A tyrosine on an exposed loop stands out at this site on the target, a YdhG-like domain-containing protein from a Gracilibacteria bacterium. Beside it lies a patch of aromatic and aliphatic side chains, bordered by lysines.

Target sequence: MQTPQTIQDYISQFPQDIQIILENIKKLISETNPQLTQSINYGIPTFKHKGKNFVHFGAFKDHIGFFPGPKTIEKFKSDLQDFKISKGTIQFSLDKKIPYDLIQKIVDYKNKEEAK

Starting binder, a 92-residue minibinder: EEEEEEEEEEEEEEEEEEDIEDDAVVFKEILRFQIKQEKERNGGNLSPEVRRRFRQRRREYAAQFHRELLEQEPLSPAQKRFVWKALLRVIQ

A model of the two together, with the target as the first chain:
Amino acid sequence: MQTPQTIQDYISQFPQDIQIILENIKKLISETNPQLTQSINYGIPTFKHKGKNFVHFGAFKDHIGFFPGPKTIEKFKSDLQDFKISKGTIQFSLDKKIPYDLIQKIVDYKNKEEAK
Amino acid sequence: EEEEEEEEEEEEEEEEEEDIEDDAVVFKEILRFQIKQEKERNGGNLSPEVRRRFRQRRREYAAQFHRELLEQEPLSPAQKRFVWKALLRVIQ
């Protein structure tokens, strides 16, 4: 089984409606900070800042998985009441609208934390 | 059972150790979602062959996790120990 080598390769394997969602998330993150670099870690799209994992995301059967990490999830816990979460993961159900504004807030927060 | 270090290290090292542990949590959760998805494709079960493929995948991801942590700027001895502990938890 071949692991995709780029985020574009990863995205291309999905149906068009899922590709649009993944491209929107990719664009949102990349535009937040031009110093972020792209990779595939653990088989899914990953952005890094100065070699450290910044966020991961991927498409699953019934949801988008967004992986900002445990510290970030704890910070946003009150904003995440309507979502399925685990210690390091937020699930965005595909049968509902993807909350790009919330994703942007999370990415902005992480970017500011990295600047410290 | 492993010994815990009783002596706390500098506050700065504790914060970086926490970051390493957080990365390990994320890695494990990503793998769990991938395993769950494969089970759903196969009616709730994994064949022995698929189970072997996921064990190999876990080793590959753990190697990537370990390699990338060591490639960051110089790690203290305490951080290197936490890299090893985090790696062991992931591959178990």

That tyrosine is the target's Tyr42, and both of the binder's first two helices reach it. All structures and binding effects here are computed, so they are presumably reasonable guesses but are not measurements. Each candidate is compared with the parent, the best design so far, and its edit is kept only if it is predicted to be an improvement.

## Candidate 1: F65A

The binder's Phe65, in helix 2, rests against the target's Tyr42. Claim: the F65A variant is a better binder than the parent. Agree or disagree?

Result: Disagree; predicted binding is about equal. Ala65 only grazes Tyr42, and the binder's Gln64 loses its hydrogen bond to that residue's backbone. Other binder side chains surround Tyr42, which may make this ring dispensable.

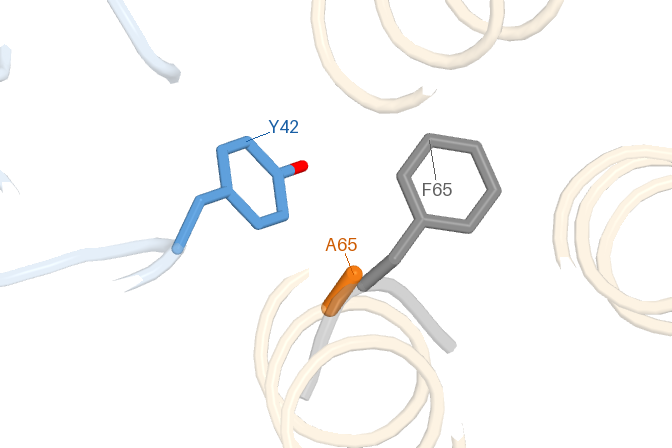
F65A beside the target's Tyr42, with the old side chain in gray, the new one in orange and the target in blue. Only one of the repeated predictions is pictured each time, with dashes for its possible hydrogen bonds; only those that persist from model to model count as bonds in the text.

## Candidate 2: I30W

The binder's Ile30, in helix 1, nestles among the target's Tyr42, Ile44, His56 and Phe67. Does I30W undermine what the parent already does well against the target?

Result: Yes, it undermines predicted binding severely. The variant cannot be placed reliably on the target, so its contacts are unknown. Tryptophan is probably too bulky for a hollow that isoleucine fits.

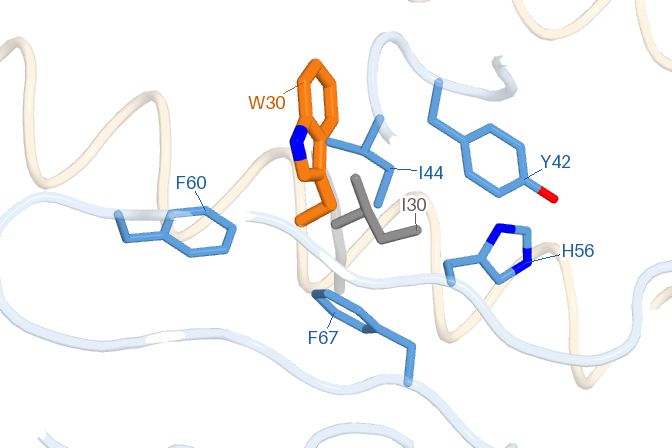
I30W with the target's Tyr42, Ile44, His56, Phe60 and Phe67.

## Candidate 3: Y61R

The binder's Tyr61, in helix 2, lies against the target's Tyr42 and hydrogen-bonds to its backbone. How does Y61R alter the way the binder recognises the target?

Result: Predicted recognition worsens. Arg61 still touches Tyr42, but the hydrogen bond goes, as do Tyr42 contacts from the binder's Gln64 and Phe65. New polar contacts from the binder's Glu18 and Asp23 do not compensate. A flexible, charged side chain may seat helix 2 less well than a ring does.

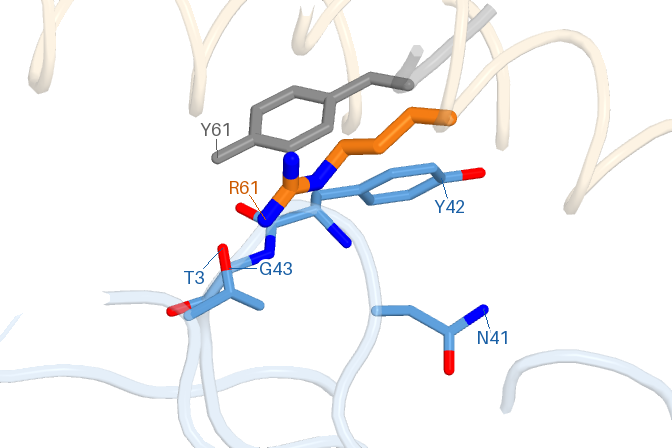
Y61R with the target's Asn41, Tyr42 and Gly43.

## Candidate 4: V26A

The binder's Val26, in helix 1, touches the target's His56. Claim: the V26A variant is a better binder than the parent. Agree or disagree?

Result: Disagree; the two are expected to bind about equally. Ala26 hardly reaches His56, and nearby polar contacts reshuffle, with the binder's Asp19 switching from the target's Lys71 to Lys52. The valine's contact seems to contribute little.

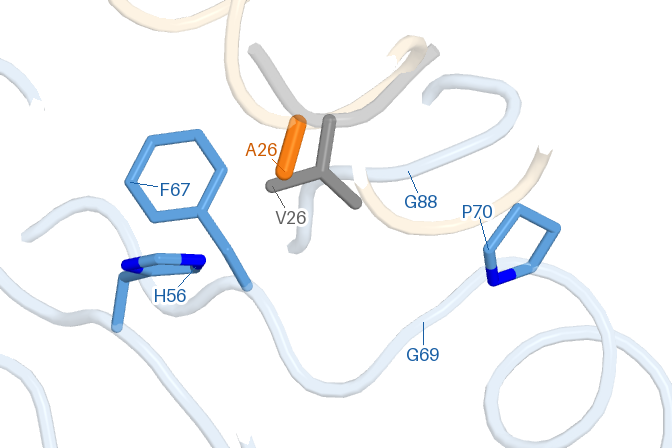
V26A with the target's His56, Phe67 and Pro70.

## Candidate 5: E15Q

The binder's Glu15, in helix 1, has no consistent contact with the target. Does E15Q undermine what the parent already does well?

Result: No, it keeps pace in the prediction. Gln15 just brushes the target's Lys71. The position is probably too peripheral for the loss of one charge to matter.

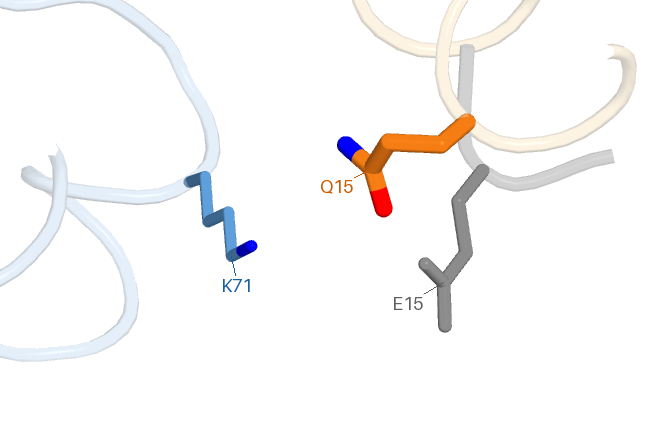
E15Q near the target's Lys71.

## Candidate 6: D22Q

The binder's Asp22, in helix 1, sits against the target's Pro70 and Lys71. How does D22Q alter the way the binder recognises the target?

Result: Modelled recognition is essentially unchanged. Gln22 keeps both contacts and adds a hydrogen bond to the Lys71 backbone, while the binder's Asp19 loses its salt bridge to that lysine. The changes may offset each other, or both may count for little.

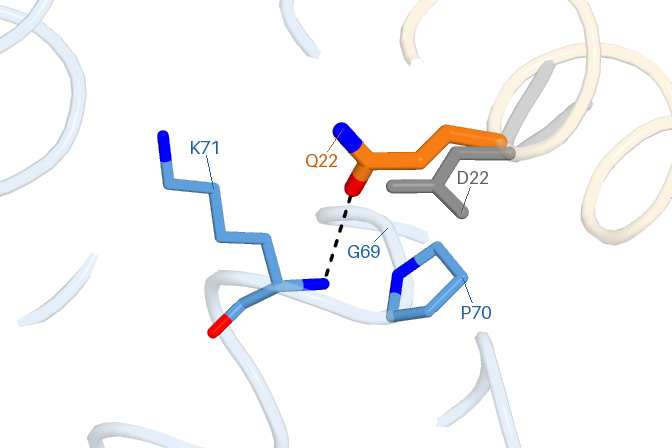
D22Q with the target's Gly69, Pro70 and Lys71.

## Candidate 7: Q64E

The binder's Gln64, in helix 2, touches the target's Asn41 and hydrogen-bonds to it and to the backbones of Ile40 and Tyr42. Claim: the Q64E variant is a better binder than the parent. Agree or disagree?

Result: Disagree; computed binding is about level. Glu64 keeps the bonds to Asn41 and Tyr42 and leans on both, but loses the bond to Ile40. Glutamate has a similar shape but cannot normally donate a hydrogen bond, which could explain this apparently harmless loss.

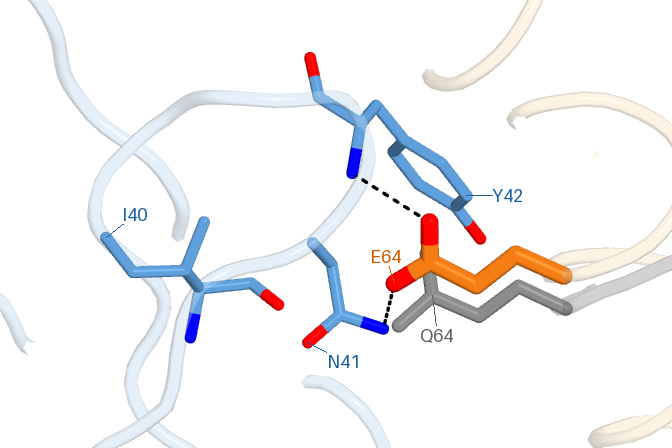
Q64E with the target's Ile40, Asn41 and Tyr42.

## Candidate 8: E29K

The binder's Glu29, in helix 1, lies against the target's Gly88 and hydrogen-bonds to Ser86, Thr89 and the backbone from Lys87 to Thr89. Does E29K undermine what the parent already does well?

Result: Yes, predicted binding suffers. Lys29 only skims the target's Phe67, Ser86 and Thr89, and the hydrogen-bond network disappears. The binder's Val25, Ile30 and Gln34 each lose a contact too, despite gains at Val26 and Glu40. The target's loop probably offers hydrogen-bond donors that suit a carboxylate, a role lysine cannot fill.

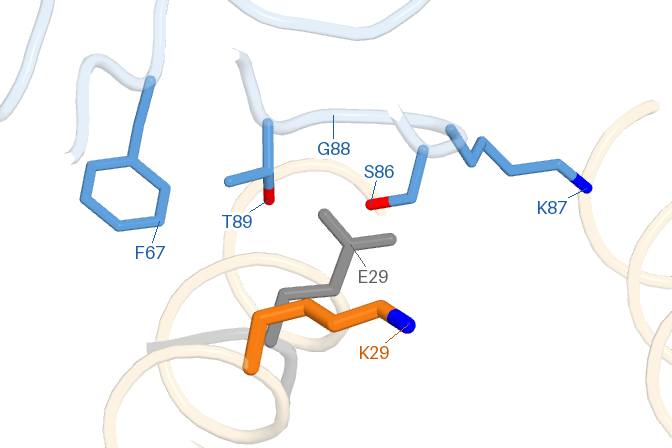
E29K with the target's Phe67 and the stretch from Ser86 to Thr89.

## Candidate 9: Q37Y

The binder's Gln37, in helix 1, touches the target's Phe60 and hydrogen-bonds to the Lys61 backbone. How does Q37Y alter the way the binder recognises the target?

Result: Predicted recognition improves, and this candidate becomes the parent. Tyr37 gives up the hydrogen bond and lies against both Phe60 and Lys61. A broad ring likely covers the phenylalanine and the lysine's hydrocarbon stem better than glutamine can.

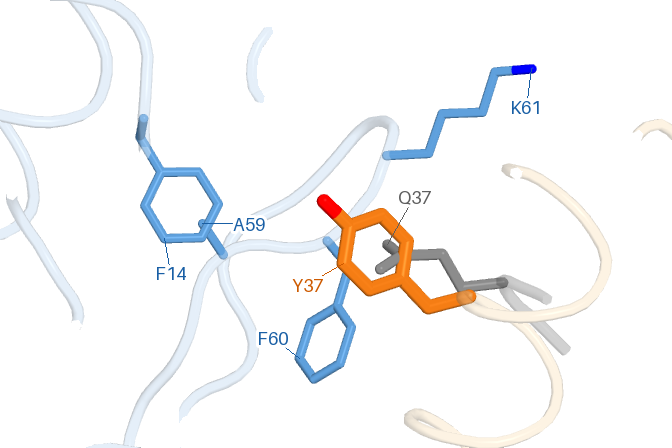
Q37Y with the target's Phe14, Ala59, Phe60 and Lys61.

## Candidate 10: E73Y

The binder's Glu73, in the loop after helix 2, makes no lasting contact with the target. Claim: adding E73Y gives a better binder than the parent. Agree or disagree?

Result: Agree, it is predicted to bind better, and the parent now carries Q37Y/E73Y. Tyr73 settles against the target's Lys52, and the binder's Gln72 gains contact with Gly51. The ring probably extends the interface by covering the lysine's stem, where the opposite charge of glutamate had made no stable pairing.

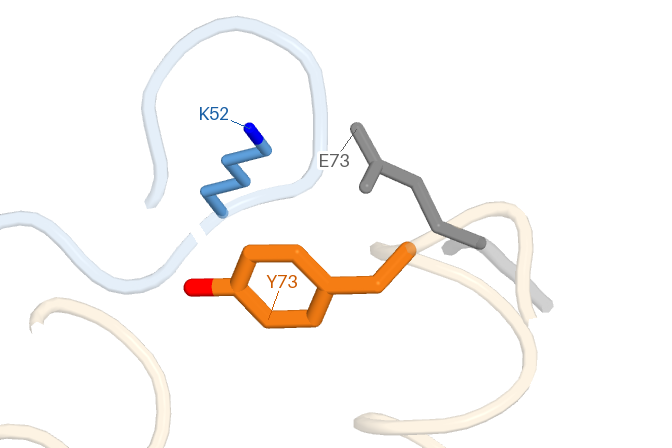
E73Y beside the target's Lys52.

## Candidate 11: Q64E

In this parent, the binder's Gln64 keeps its hydrogen bonds to the target's Ile40, Asn41 and Tyr42, and rests against the last two. Does Q64E undermine what the parent does well?

Result: No, computed binding keeps pace. Glu64 again loses the Ile40 backbone bond and retains the rest, while the binder's Gln72 stops nestling against the target's Gly51. The Ile40 bond appears optional in both backgrounds.

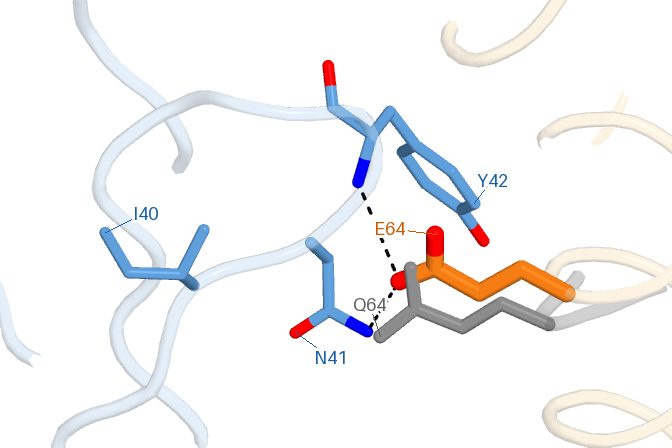
Q64E in the Q37Y/E73Y parent, with the target's Ile40, Asn41 and Tyr42.

## Candidate 12: Q72N

The binder's Gln72, at the end of helix 2, touches the target's Gly51 and Lys52 and hydrogen-bonds to the Gly51 backbone. How does Q72N alter the way the binder recognises the target?

Result: Recognition is predicted to stay much the same. The shorter Asn72 keeps its hold on Gly51 but no longer reaches Lys52. Since the binder's Tyr73 also covers that lysine, the lost contact may be redundant.

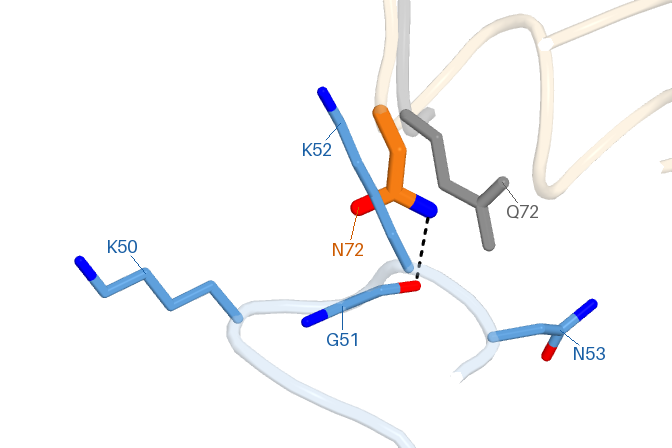
Q72N with the target's Lys50, Gly51, Lys52 and Asn53.

## Candidate 13: I30T

The binder's Ile30 still occupies the hollow between the target's Tyr42, Ile44, His56 and Phe67. Claim: the I30T variant is a better binder than the parent. Agree or disagree?

Result: Disagree; it is predicted to bind far worse. Thr30 touches only Ile44, and a new salt bridge from the binder's Asp19 to the target's Lys52 does not rescue it. Threonine likely underfills the hollow and brings a hydroxyl into greasy surroundings. Together with I30W, this suggests a need for a nonpolar side chain of closely matched size.

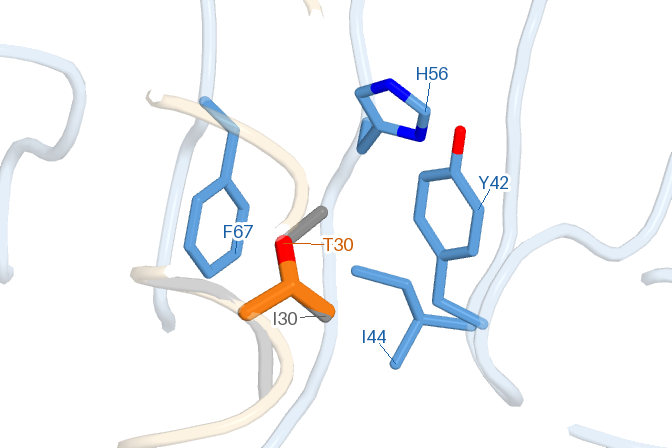
I30T with the target's Tyr42, Ile44, His56 and Phe67.

## Candidate 14: E29F

The binder's Glu29 retains its hydrogen bonds along the target's Ser86 to Thr89. Does E29F undermine what the parent already does well?

Result: Yes, predicted binding falls sharply. No trustworthy arrangement of the complex emerges, so Phe29 cannot be assigned contacts. Like lysine, phenylalanine cannot accept the loop's hydrogen bonds, and its rigid bulk may be an added obstacle.

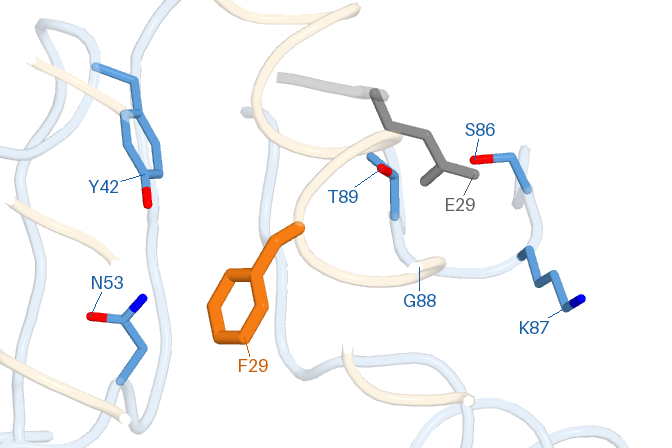
E29F laid onto the parent's pose, with the target's Ser86, Lys87, Gly88 and Thr89.

## Candidate 15: V25E

The binder's Val25, in helix 1, touches the target's Pro70 and Lys87. How does V25E alter the way the binder recognises the target?

Result: Computed recognition is about the same. Glu25 stays against Lys87, without forming a salt bridge, and lets go of Pro70. This spot is probably exposed enough to tolerate a charge.

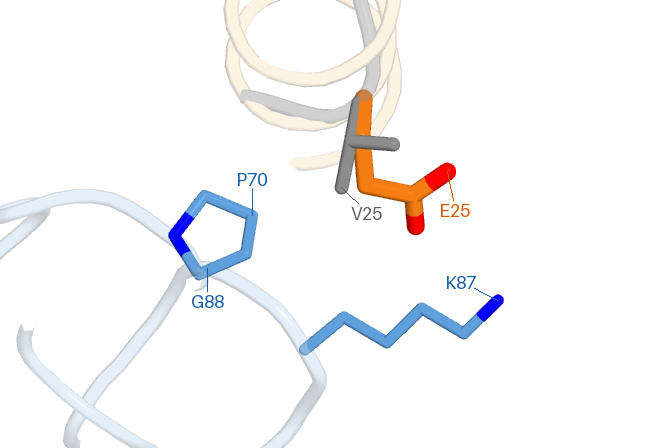
V25E with the target's Pro70, Lys87 and Gly88.

## Candidate 16: D22K

In this parent, the binder's Asp22 rests against the target's Pro70. Claim: the D22K variant is a better binder than the parent. Agree or disagree?

Result: Disagree; expected binding is about equal. Lys22 keeps the Pro70 contact, while the binder's Asp19 loses its salt bridge to the target's Lys71 and Gln72 eases away from Gly51. Acidic, neutral and basic residues fare alike here, suggesting that charge at this edge matters little.

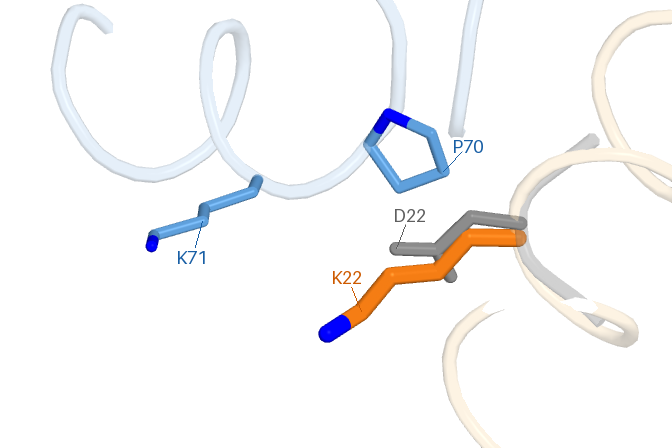
D22K with the target's Pro70 and Lys71.

## Candidate 17: Y37F

The binder's Tyr37 lies against the target's Phe60 and Lys61. Does Y37F undermine what the parent already does well?

Result: No, it holds level in the prediction, so the parent keeps its tyrosine. Phe37 retains both contacts and also reaches the target's Phe14. The earlier gain at this position therefore seems to come from the ring, with the hydroxyl dispensable.

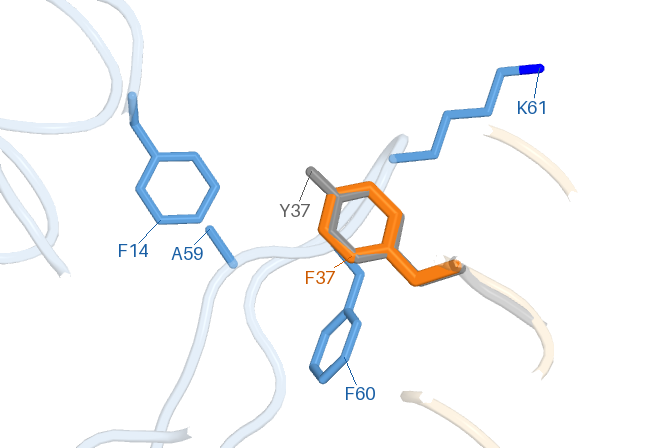
Y37F with the target's Phe14, Ala59, Phe60 and Lys61.

## The best design

The best design carries Q37Y/E73Y. It is predicted to bind far better than the starting design, and its interface is modelled with confidence.

Final sequence: EEEEEEEEEEEEEEEEEEDIEDDAVVFKEILRFQIKYEKERNGGNLSPEVRRRFRQRRREYAAQFHRELLEQYPLSPAQKRFVWKALLRVIQ

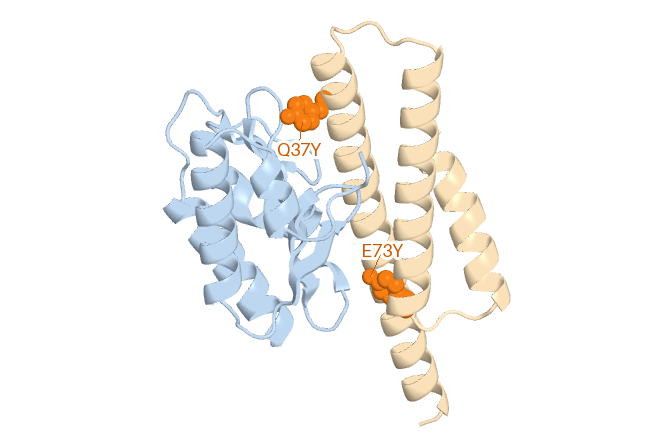
The whole final complex, with the target in pale blue, the binder in pale orange and the side chains changed by Q37Y/E73Y as orange spheres.

## What does this target want from a binder?

The predictions favor two anchors on binder helix 1. Position 30 suits isoleucine, a medium-sized nonpolar side chain that fits among the target's Tyr42, Ile44, His56 and Phe67. Position 29 suits glutamate, which hydrogen-bonds along the target's Ser86 to Thr89. The binder's Phe33 also makes broad contact, including with the target's Phe60, His63 and Phe67, though no edit tests it.

Around these anchors, the predictions favor aromatic rings: tyrosine at binder position 61 against the target's Tyr42, tyrosine or phenylalanine at 37 against Phe60 and Lys61, and tyrosine at 73 against Lys52. Binder positions 15, 22, 25, 26, 64, 65 and 72 tolerate the single edits tried, with no predicted gain.

The changes to avoid, according to the predictions, are a much larger or a smaller, polar residue at 30, a basic or aromatic residue at 29, and arginine at 61. Extra salt bridges to the target's bordering lysines are not expected to make up for a disturbed anchor.